A tyrosine on a helix near the start of the target chain is the landmark of this site, offering a ring to pack against and a hydroxyl for hydrogen bonding. The target is Protein yippee-like from Mesangiospermae, and the binder is a 63-residue minibinder with two helices.

Target sequence: MDRLVNKPDLLSFYIASKIPVSESTRQELLEIDRISYRLRREIELLEKFDCVRCKNCQTVIGKRSEMLVMSTEGPLGAYVNPRGYVHEIMTLYRANGLALIGPPNKEYSWFPGYAWTITDCATCETQMGWLFTTTNRKLKPRSFWGIRCSQVADDMQ

Starting binder: GMSKKQKKKLEYFKIYIGLVYPEKQIRKRAEKNGLSEKQVEELILAPILQALKPIKEILEENQ

The predicted pose of the binder on its target:
Amino acid sequence: MDRLVNKPDLLSFYIASKIPVSESTRQELLEIDRISYRLRREIELLEKFDCVRCKNCQTVIGKRSEMLVMSTEGPLGAYVNPRGYVHEIMTLYRANGLALIGPPNKEYSWFPGYAWTITDCATCETQMGWLFTTTNRKLKPRSFWGIRCSQVADDMQ
Amino acid sequence: GMSKKQKKKLEYFKIYIGLVYPEKQIRKRAEKNGLSEKQVEELILAPILQALKPIKEILEENQ
């Protein structure tokens, strides 16, 4: 295959400008001389930030790249519970390391047609959010997770 | 086939579509919905990771 011409130095500098790292880490990326080494480091950092981890015990429960749009608010939204508390919720189509607490409940669901089940971190029992499920065959996906952003570790490097 | 100039144009378009265009769409939604810069940074990870996937495979093969 003929090379389609690329600018790997331009690509690697574009990525360095966009990844959520400290300014000192960003400077370290820019000081790497070999483009392939810089790209390897950038991929490592991106994959680390991609992990959604329990704030309390650091168990990996999902990936930010697997966020799912379930409302007009997008995959990151603010929702108010019946007691007036506001939760910032990240909706994911895949999650792991979580335990379900009790049966599904349709009352006051933020997502029409979906029942919620309390979801705790399976390791440390921190309440991480909810699993949303539906029995309506016209709704897709059949399930998704809503994760409380307040319980997700801040993994900025 | 395409000329060298046309091939270079196509490669820049692929970069634009895979990285720049999704970021622009995310920032447009963010302005409409009042999202913070931190939230935008979280949302752009998926387009960036997807764009890097073939490069990651090449780098792993050459180790």

Every structure here, and every gain, loss or tie, is a computational estimate, not a measurement.

That tyrosine is target Y14, met by L19, V20 and E23 of the binder's first helix. The second helix runs past target L39, I43 and L46 toward R64 and M67. Substitutions are always in the binder, and each variant is compared with the parent, the best design so far.

We begin with K to R at position 8, E to K at 41 and L to Y at 49. K8 has no steady contact, E41 rests on target P20, and L49 on target L46 and D50. This binder is predicted to stick far worse than the parent. It has no reliable pose, and the three substitutions cannot be judged separately.

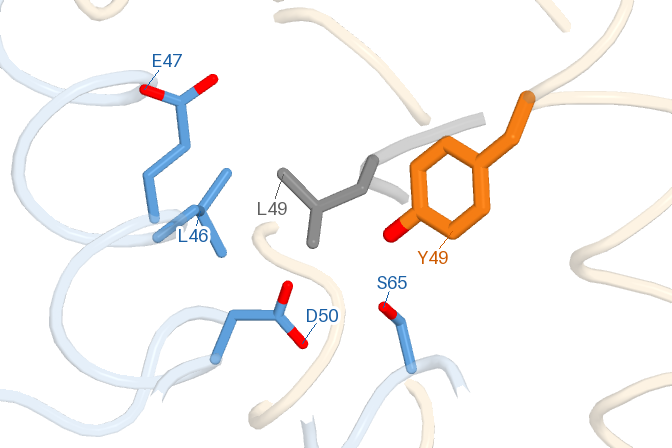
L to Y at position 49 near target L46, E47, D50 and S65, with the old side chain gray, the new one orange and target residues blue, as in all close-ups. The close-ups each come from a single predicted structure, whose polar contacts are dashed; the text goes by what most predictions agree on, which may be fewer bonds.

Next come R to F at position 27, E to Q at 41 and L to A at 45. R27 sits near the like charge of target K18, E41 touches target P20, and L45 lies against target L46, F49, D50 and R64. After these substitutions, the binder is expected to bind more loosely. Its placement is uncertain, but alanine's lone methyl group may cover too little of leucine's patch.

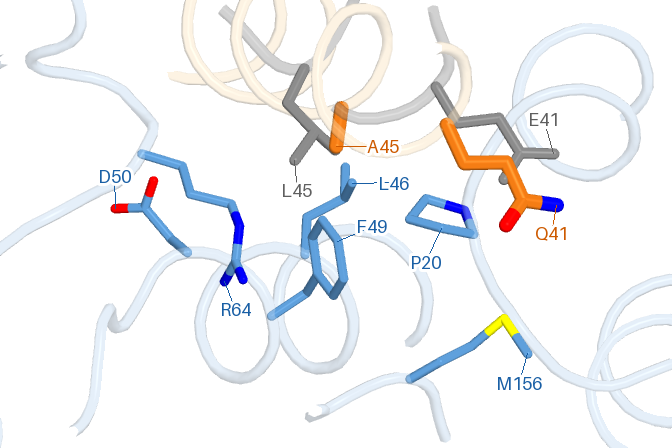
L to A at position 45 and E to Q at 41, with target P20, L46, F49 and R64.

K to V at position 8 changes only a lysine with no steady target contact. Predicted recognition of the target is poorer, with no dependable pose. Contacts do not explain this, though valine branches close to the backbone and may suit the helix less well.

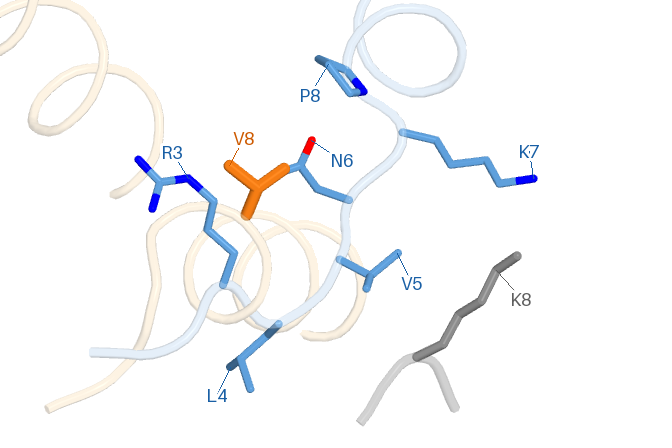
K to V at position 8, with target residues R3 through P8.

L to Q at position 45 replaces the leucine lying against target L46, F49, D50 and R64. The computed verdict is much worse binding, and the pose is unresolved. Glutamine is comparable in size but polar, so this position probably needs hydrophobic bulk, which alanine also lacks.

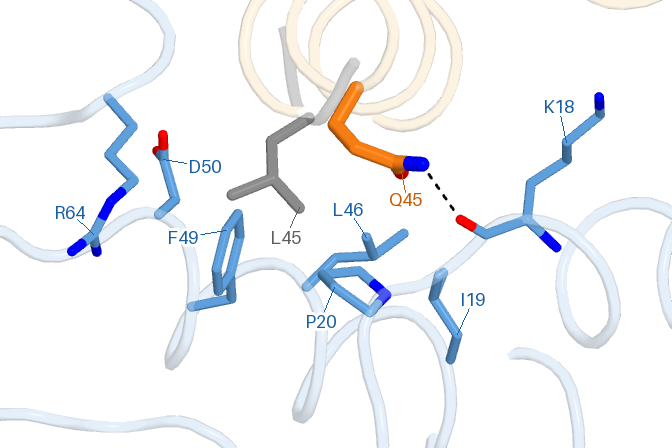
L to Q at position 45, with target K18, P20, L46, F49 and R64.

Now take K to H at position 14, I to A at 44 and I to N at 55. K14 has no steady partner, I44 grazes target K18, and I55 grazes target L11 and L39. The variant is predicted to hold on far less well and has no trustworthy pose. Losing two isoleucines might weaken the binder's own packing as well as the interface.

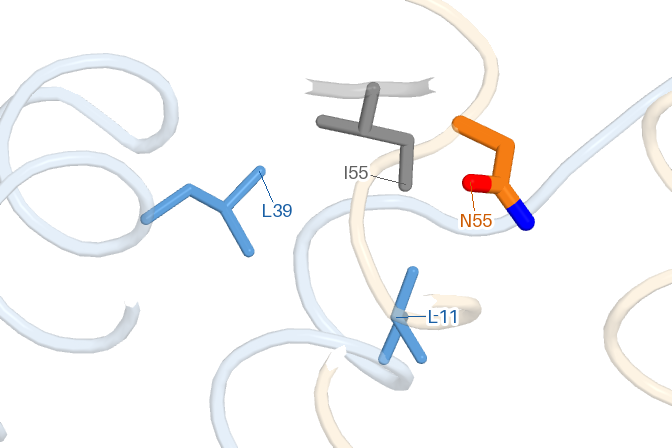
I to N at position 55, with target L11 and L39.

Another variant combines K to F at position 8, I to M at 48 and L to P at 59. K8 lacks a steady contact, and I48 meets target L46. L59 touches target S36, L39 and R40, with a backbone hydrogen bond to R40. Much looser binding is expected, and no clear pose emerges. Proline is a plausible cause, since it lacks the amide hydrogen a helix needs.

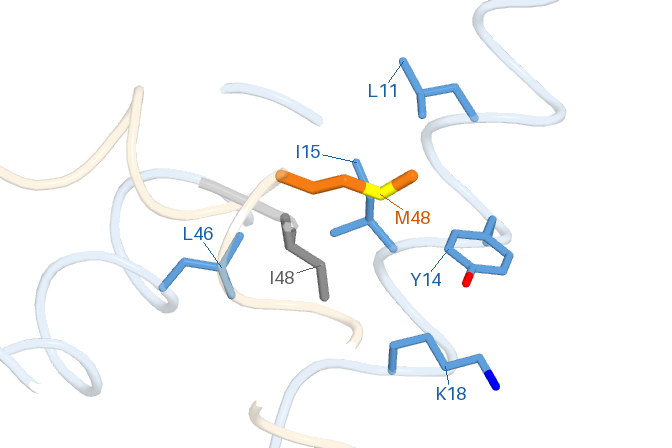
I to M at position 48, with target Y14, I15, K18 and L46.

Consider K to L at position 8, K to Q at 38 and L to A at 43. K8 has no steady partner, K38 forms a salt bridge with target D154, and L43 covers target M67 and P75. Modelled recognition is far poorer, without a convincing pose. Losing the charge or the hydrophobic cover could each contribute.

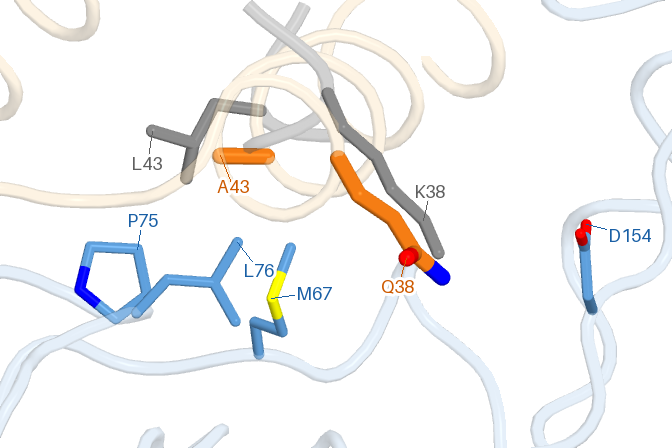
L to A at position 43 and K to Q at 38, with target M67, P75, L76 and D154.

K to R at position 56 changes a lysine that leans on target I43 and forms a salt bridge with target E47. The predicted verdict is a large improvement, and this variant becomes the parent. Arginine keeps the bridge, and its flat guanidinium group may engage the carboxylate better. Elsewhere, binder F13, I48 and L49 gain contact with target L10, Y14 and R64 respectively, while packing on target I15, K18 and S65 recedes. A subtle resettling may therefore contribute.

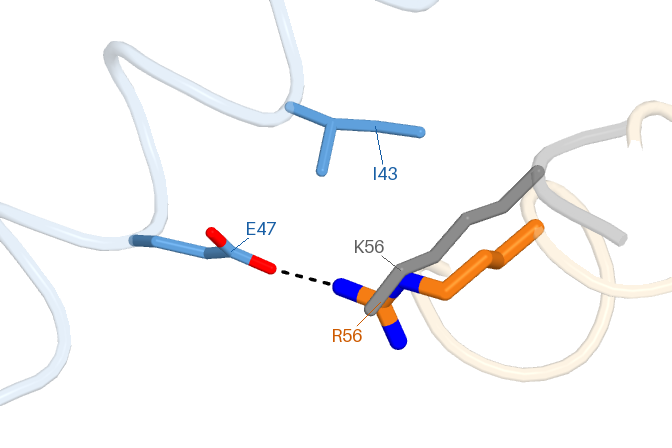
K to R at position 56, with target I43 and E47.

The new parent receives Y to V at position 12, Q to F at 39 and L to Y at 49. Y12 touches target L11 and L39, Q39 hydrogen-bonds to target E88, and L49 spans target L46, F49, D50, R64 and S65. This binder is predicted to stick far worse. It sits differently, with V12 on target P20 and F49, F39 on target V69 and P75, and Y49 without steady contact. The lost ring or hydrogen bond may have helped fix the original orientation.

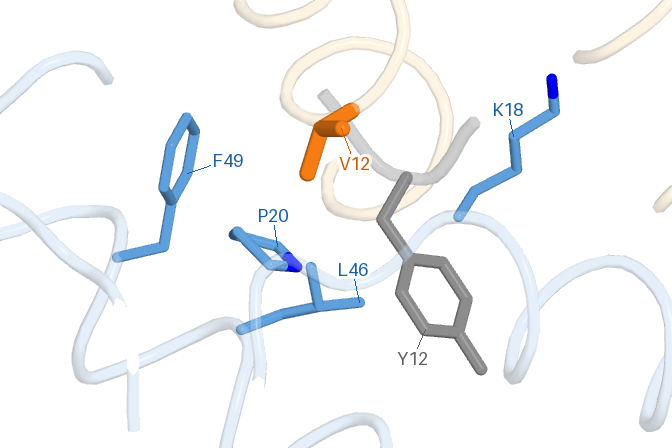
Y to V at position 12, with target K18, P20, L46 and F49.

Next are L to V at position 10, F to Y at 13 and I to L at 55. Binder L10 has no steady contact, F13 meets target L4 and L10, and I55 meets target L11 and L39. After these, binding is expected to be much looser. With no reliable pose the cause is open, but even conservative substitutions can add up to a large predicted loss.

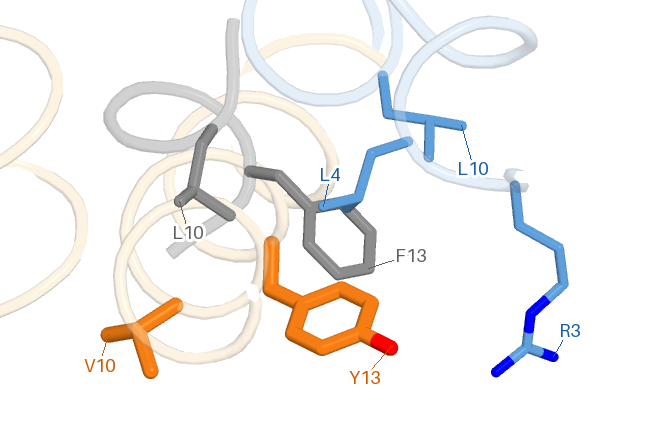
F to Y at position 13 and L to V at 10, with target R3, L4 and L10.

Then come E to Q at position 41, E to K at 42 and L to F at 52. E41 now has no steady partner, E42 touches target L76 and forms a salt bridge with target R64, and L52 rests on target I43 and L46. Predicted recognition is far poorer. Q41 stays free, K42 only brushes target L76 and E88, and F52 keeps I43 but loses L46. Reversing the charge beside R64 is a likely cost, though it is not tested alone.

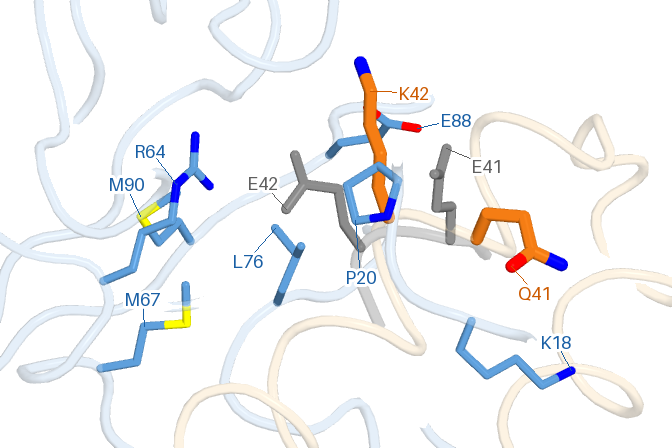
E to K at position 42 and E to Q at 41, with target P20, R64, L76 and E88.

Take K to A at position 9, R to D at 29 and K to N at 38. K9 touches target P8, R29 skims the target loop from T72 to G74, and K38 barely reaches target D154. Binding is computed to worsen sharply, and the pose is uncertain. All three substitutions remove positive charge, and aspartate might be repelled by target E73.

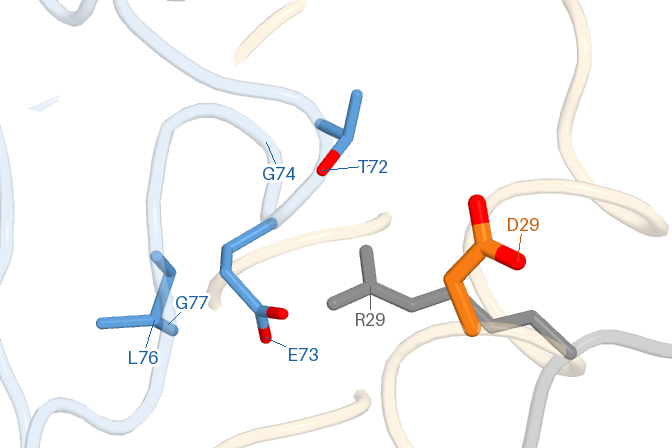
R to D at position 29, with target T72, E73 and G74.

Another variant has L to N at position 19, E to N at 41 and L to F at 49. L19 lies on target Y14, E41 is free, and L49 occupies the patch around target L46 and R64. It is predicted to stick far less well, with no dependable pose. Small, polar asparagine may be a poor partner for the Y14 ring.

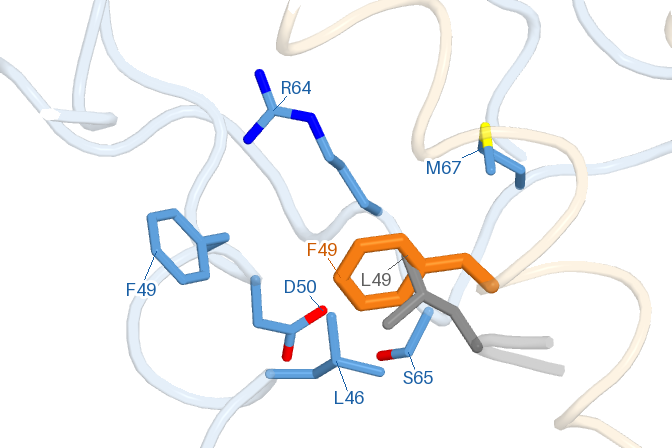
L to F at position 49, with target L46, F49, D50, R64 and S65.

Now come E to G at position 23, L to H at 49 and R to M at 56. E23 hydrogen-bonds to target Y14 and pairs with target K18, L49 sits by target L46, and R56 pairs with target E47. The binder is expected to bind far more loosely and finds no clear pose. Neither glycine nor methionine can form a salt bridge, which probably matters.

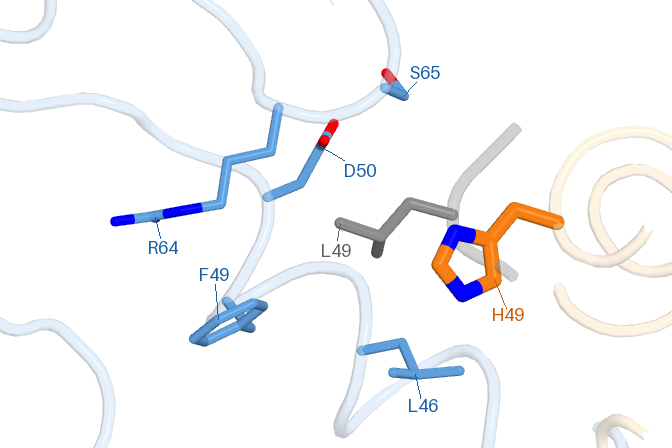
L to H at position 49, with target L46, F49, D50, R64 and S65.

Consider I to M at position 15, L to Y at 52 and Q to W at 63. Binder I15 touches target L11, L52 rests on target I43 and L46, and Q63 grazes target R40. Modelled recognition is much poorer, and placement is unresolved. Both variants with a ring at 52 lose, suggesting limited room, but each carries other substitutions.

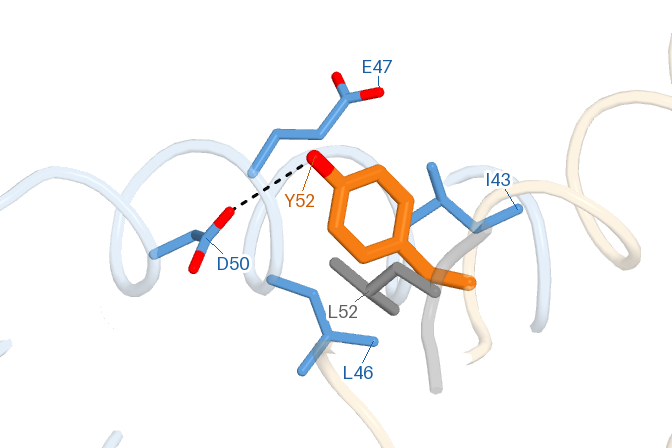
L to Y at position 52, with target I43, L46, E47 and D50.

Next we have Q to E at position 6, K to N at 9 and A to V at 46. Q6 brushes target V5, K9 touches target P8, and A46 barely meets target M67. The predicted verdict is improved binding, so all three are carried forward. E6 packs against V5, N9 touches V5 and P8 and hydrogen-bonds to the V5 backbone, and V46 reaches M67. Closer fit at both ends of the site probably helps, though no substitution earns the credit alone.

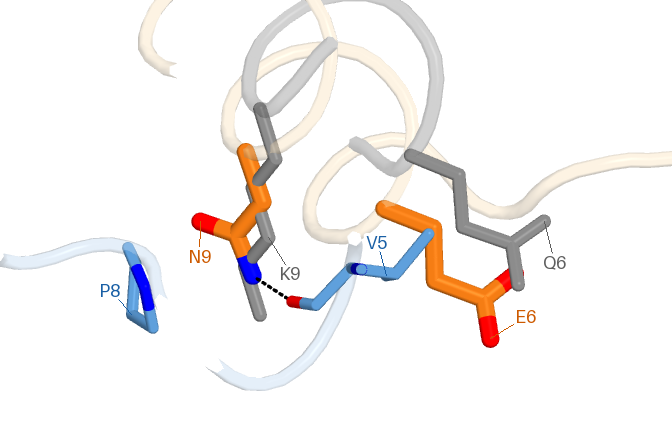
K to N at position 9 and Q to E at 6, with target V5 and P8.

This parent receives L to W at position 35, L to Y at 49 and Q to W at 50. L35, in the binder's loop, has no steady contact. L49 touches target L46, D50 and S65, and Q50 rests on S65 and hydrogen-bonds to its backbone. The variant is predicted to stick better and becomes the parent.

W35 lies across target V69, E73 and G74 and hydrogen-bonds to the target's T72 backbone. Y49 adds target R64, while W50 preserves the S65 interactions. Binder Q39 trades target E88 for the backbone of target E73 and L76, and binder K38 loses its bridge to target D154. Engaging the target loop plausibly helps.

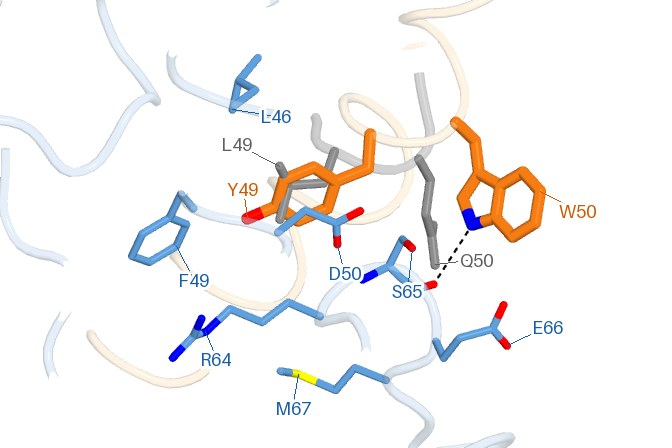
L to Y at position 49 and Q to W at 50, with target L46, D50, R64 and S65.

Y to L at position 49 reverses one of those substitutions, removing a ring that touches target L46, D50, R64 and S65. The binder is expected to bind about as before, and the parent keeps Y49. Leucine reaches the same residues, so the preceding gain probably comes from W35, W50 or both. Earlier losses involving Y49 likewise cannot simply be blamed on tyrosine.

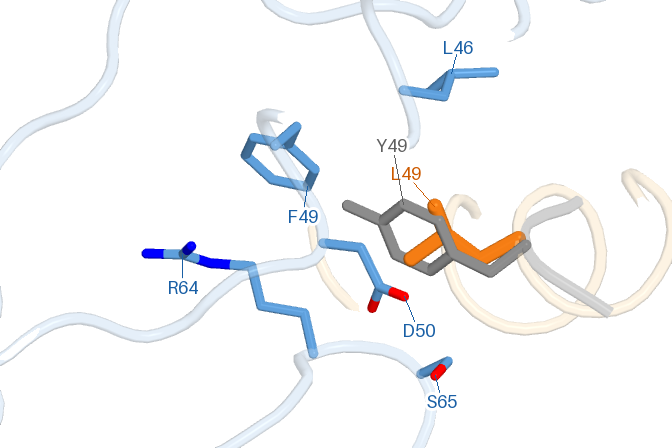
Y to L at position 49, with target L46, D50, R64 and S65.

Y to F at position 16 removes the hydroxyl from a ring lying against target L10, L11 and Y14. Predicted recognition is intact, and the parent stays. F16 keeps those contacts, although binder W35 loses touch with target E73. The ring apparently matters more than its hydroxyl.

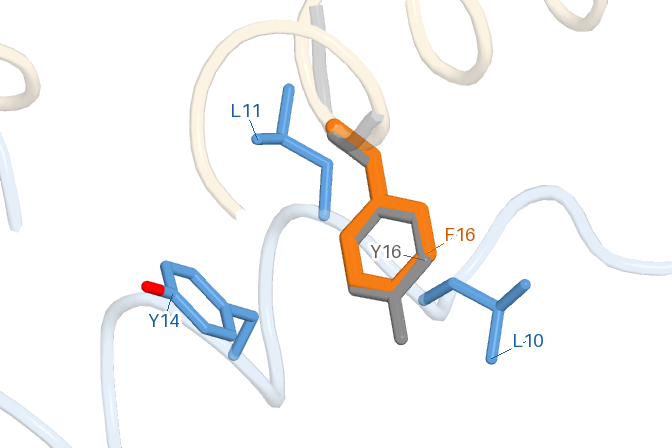
Y to F at position 16, with target L10, L11 and Y14.

The best design carries E6, N9, W35, V46, Y49, W50 and R56. It is predicted to bind far better than the start, with a confidently modelled interface.

Final binder: GMSKKEKKNLEYFKIYIGLVYPEKQIRKRAEKNGWSEKQVEELILVPIYWALKPIREILEENQ

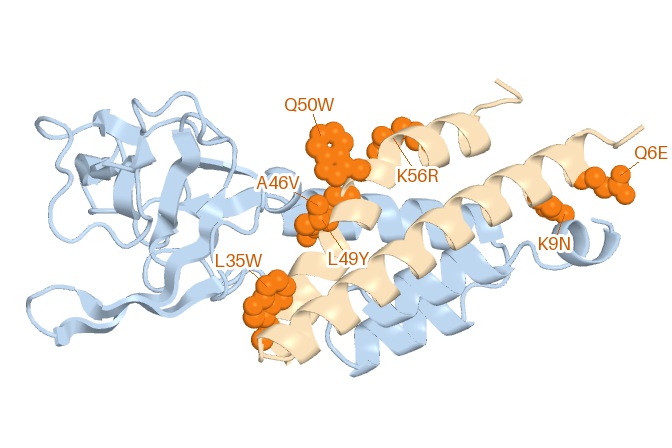
The final complex, with the target pale blue, the binder pale orange and side chains that differ from the start as orange spheres.

The predictions favor a broad hydrophobic face with well-placed charges. Around target L10, L11 and Y14, that means either tyrosine or phenylalanine at binder position 16, alongside Y12, F13 and L19. The binder's second helix supplies aliphatic side chains at 43, 45, 48, 52, 55 and 59. Leucine at 45 has direct support, although it ends up against target K18 and P20, while 49 accepts leucine or tyrosine.

Arginine at 56, facing target E47, is the clearest single predicted gain. Glutamates at 23 and 42 complement target K18 and R64. Asparagine at 9 and tryptophans at 35 and 50 hydrogen-bond to the target backbone, though their support comes only from combined substitutions.

The predictions argue against glutamine at 45 and valine at 8. On less direct evidence, they also discourage proline at 59, rings at 52, small or polar replacements on the hydrophobic face, and removing or reversing the charges at 23, 42 and 56.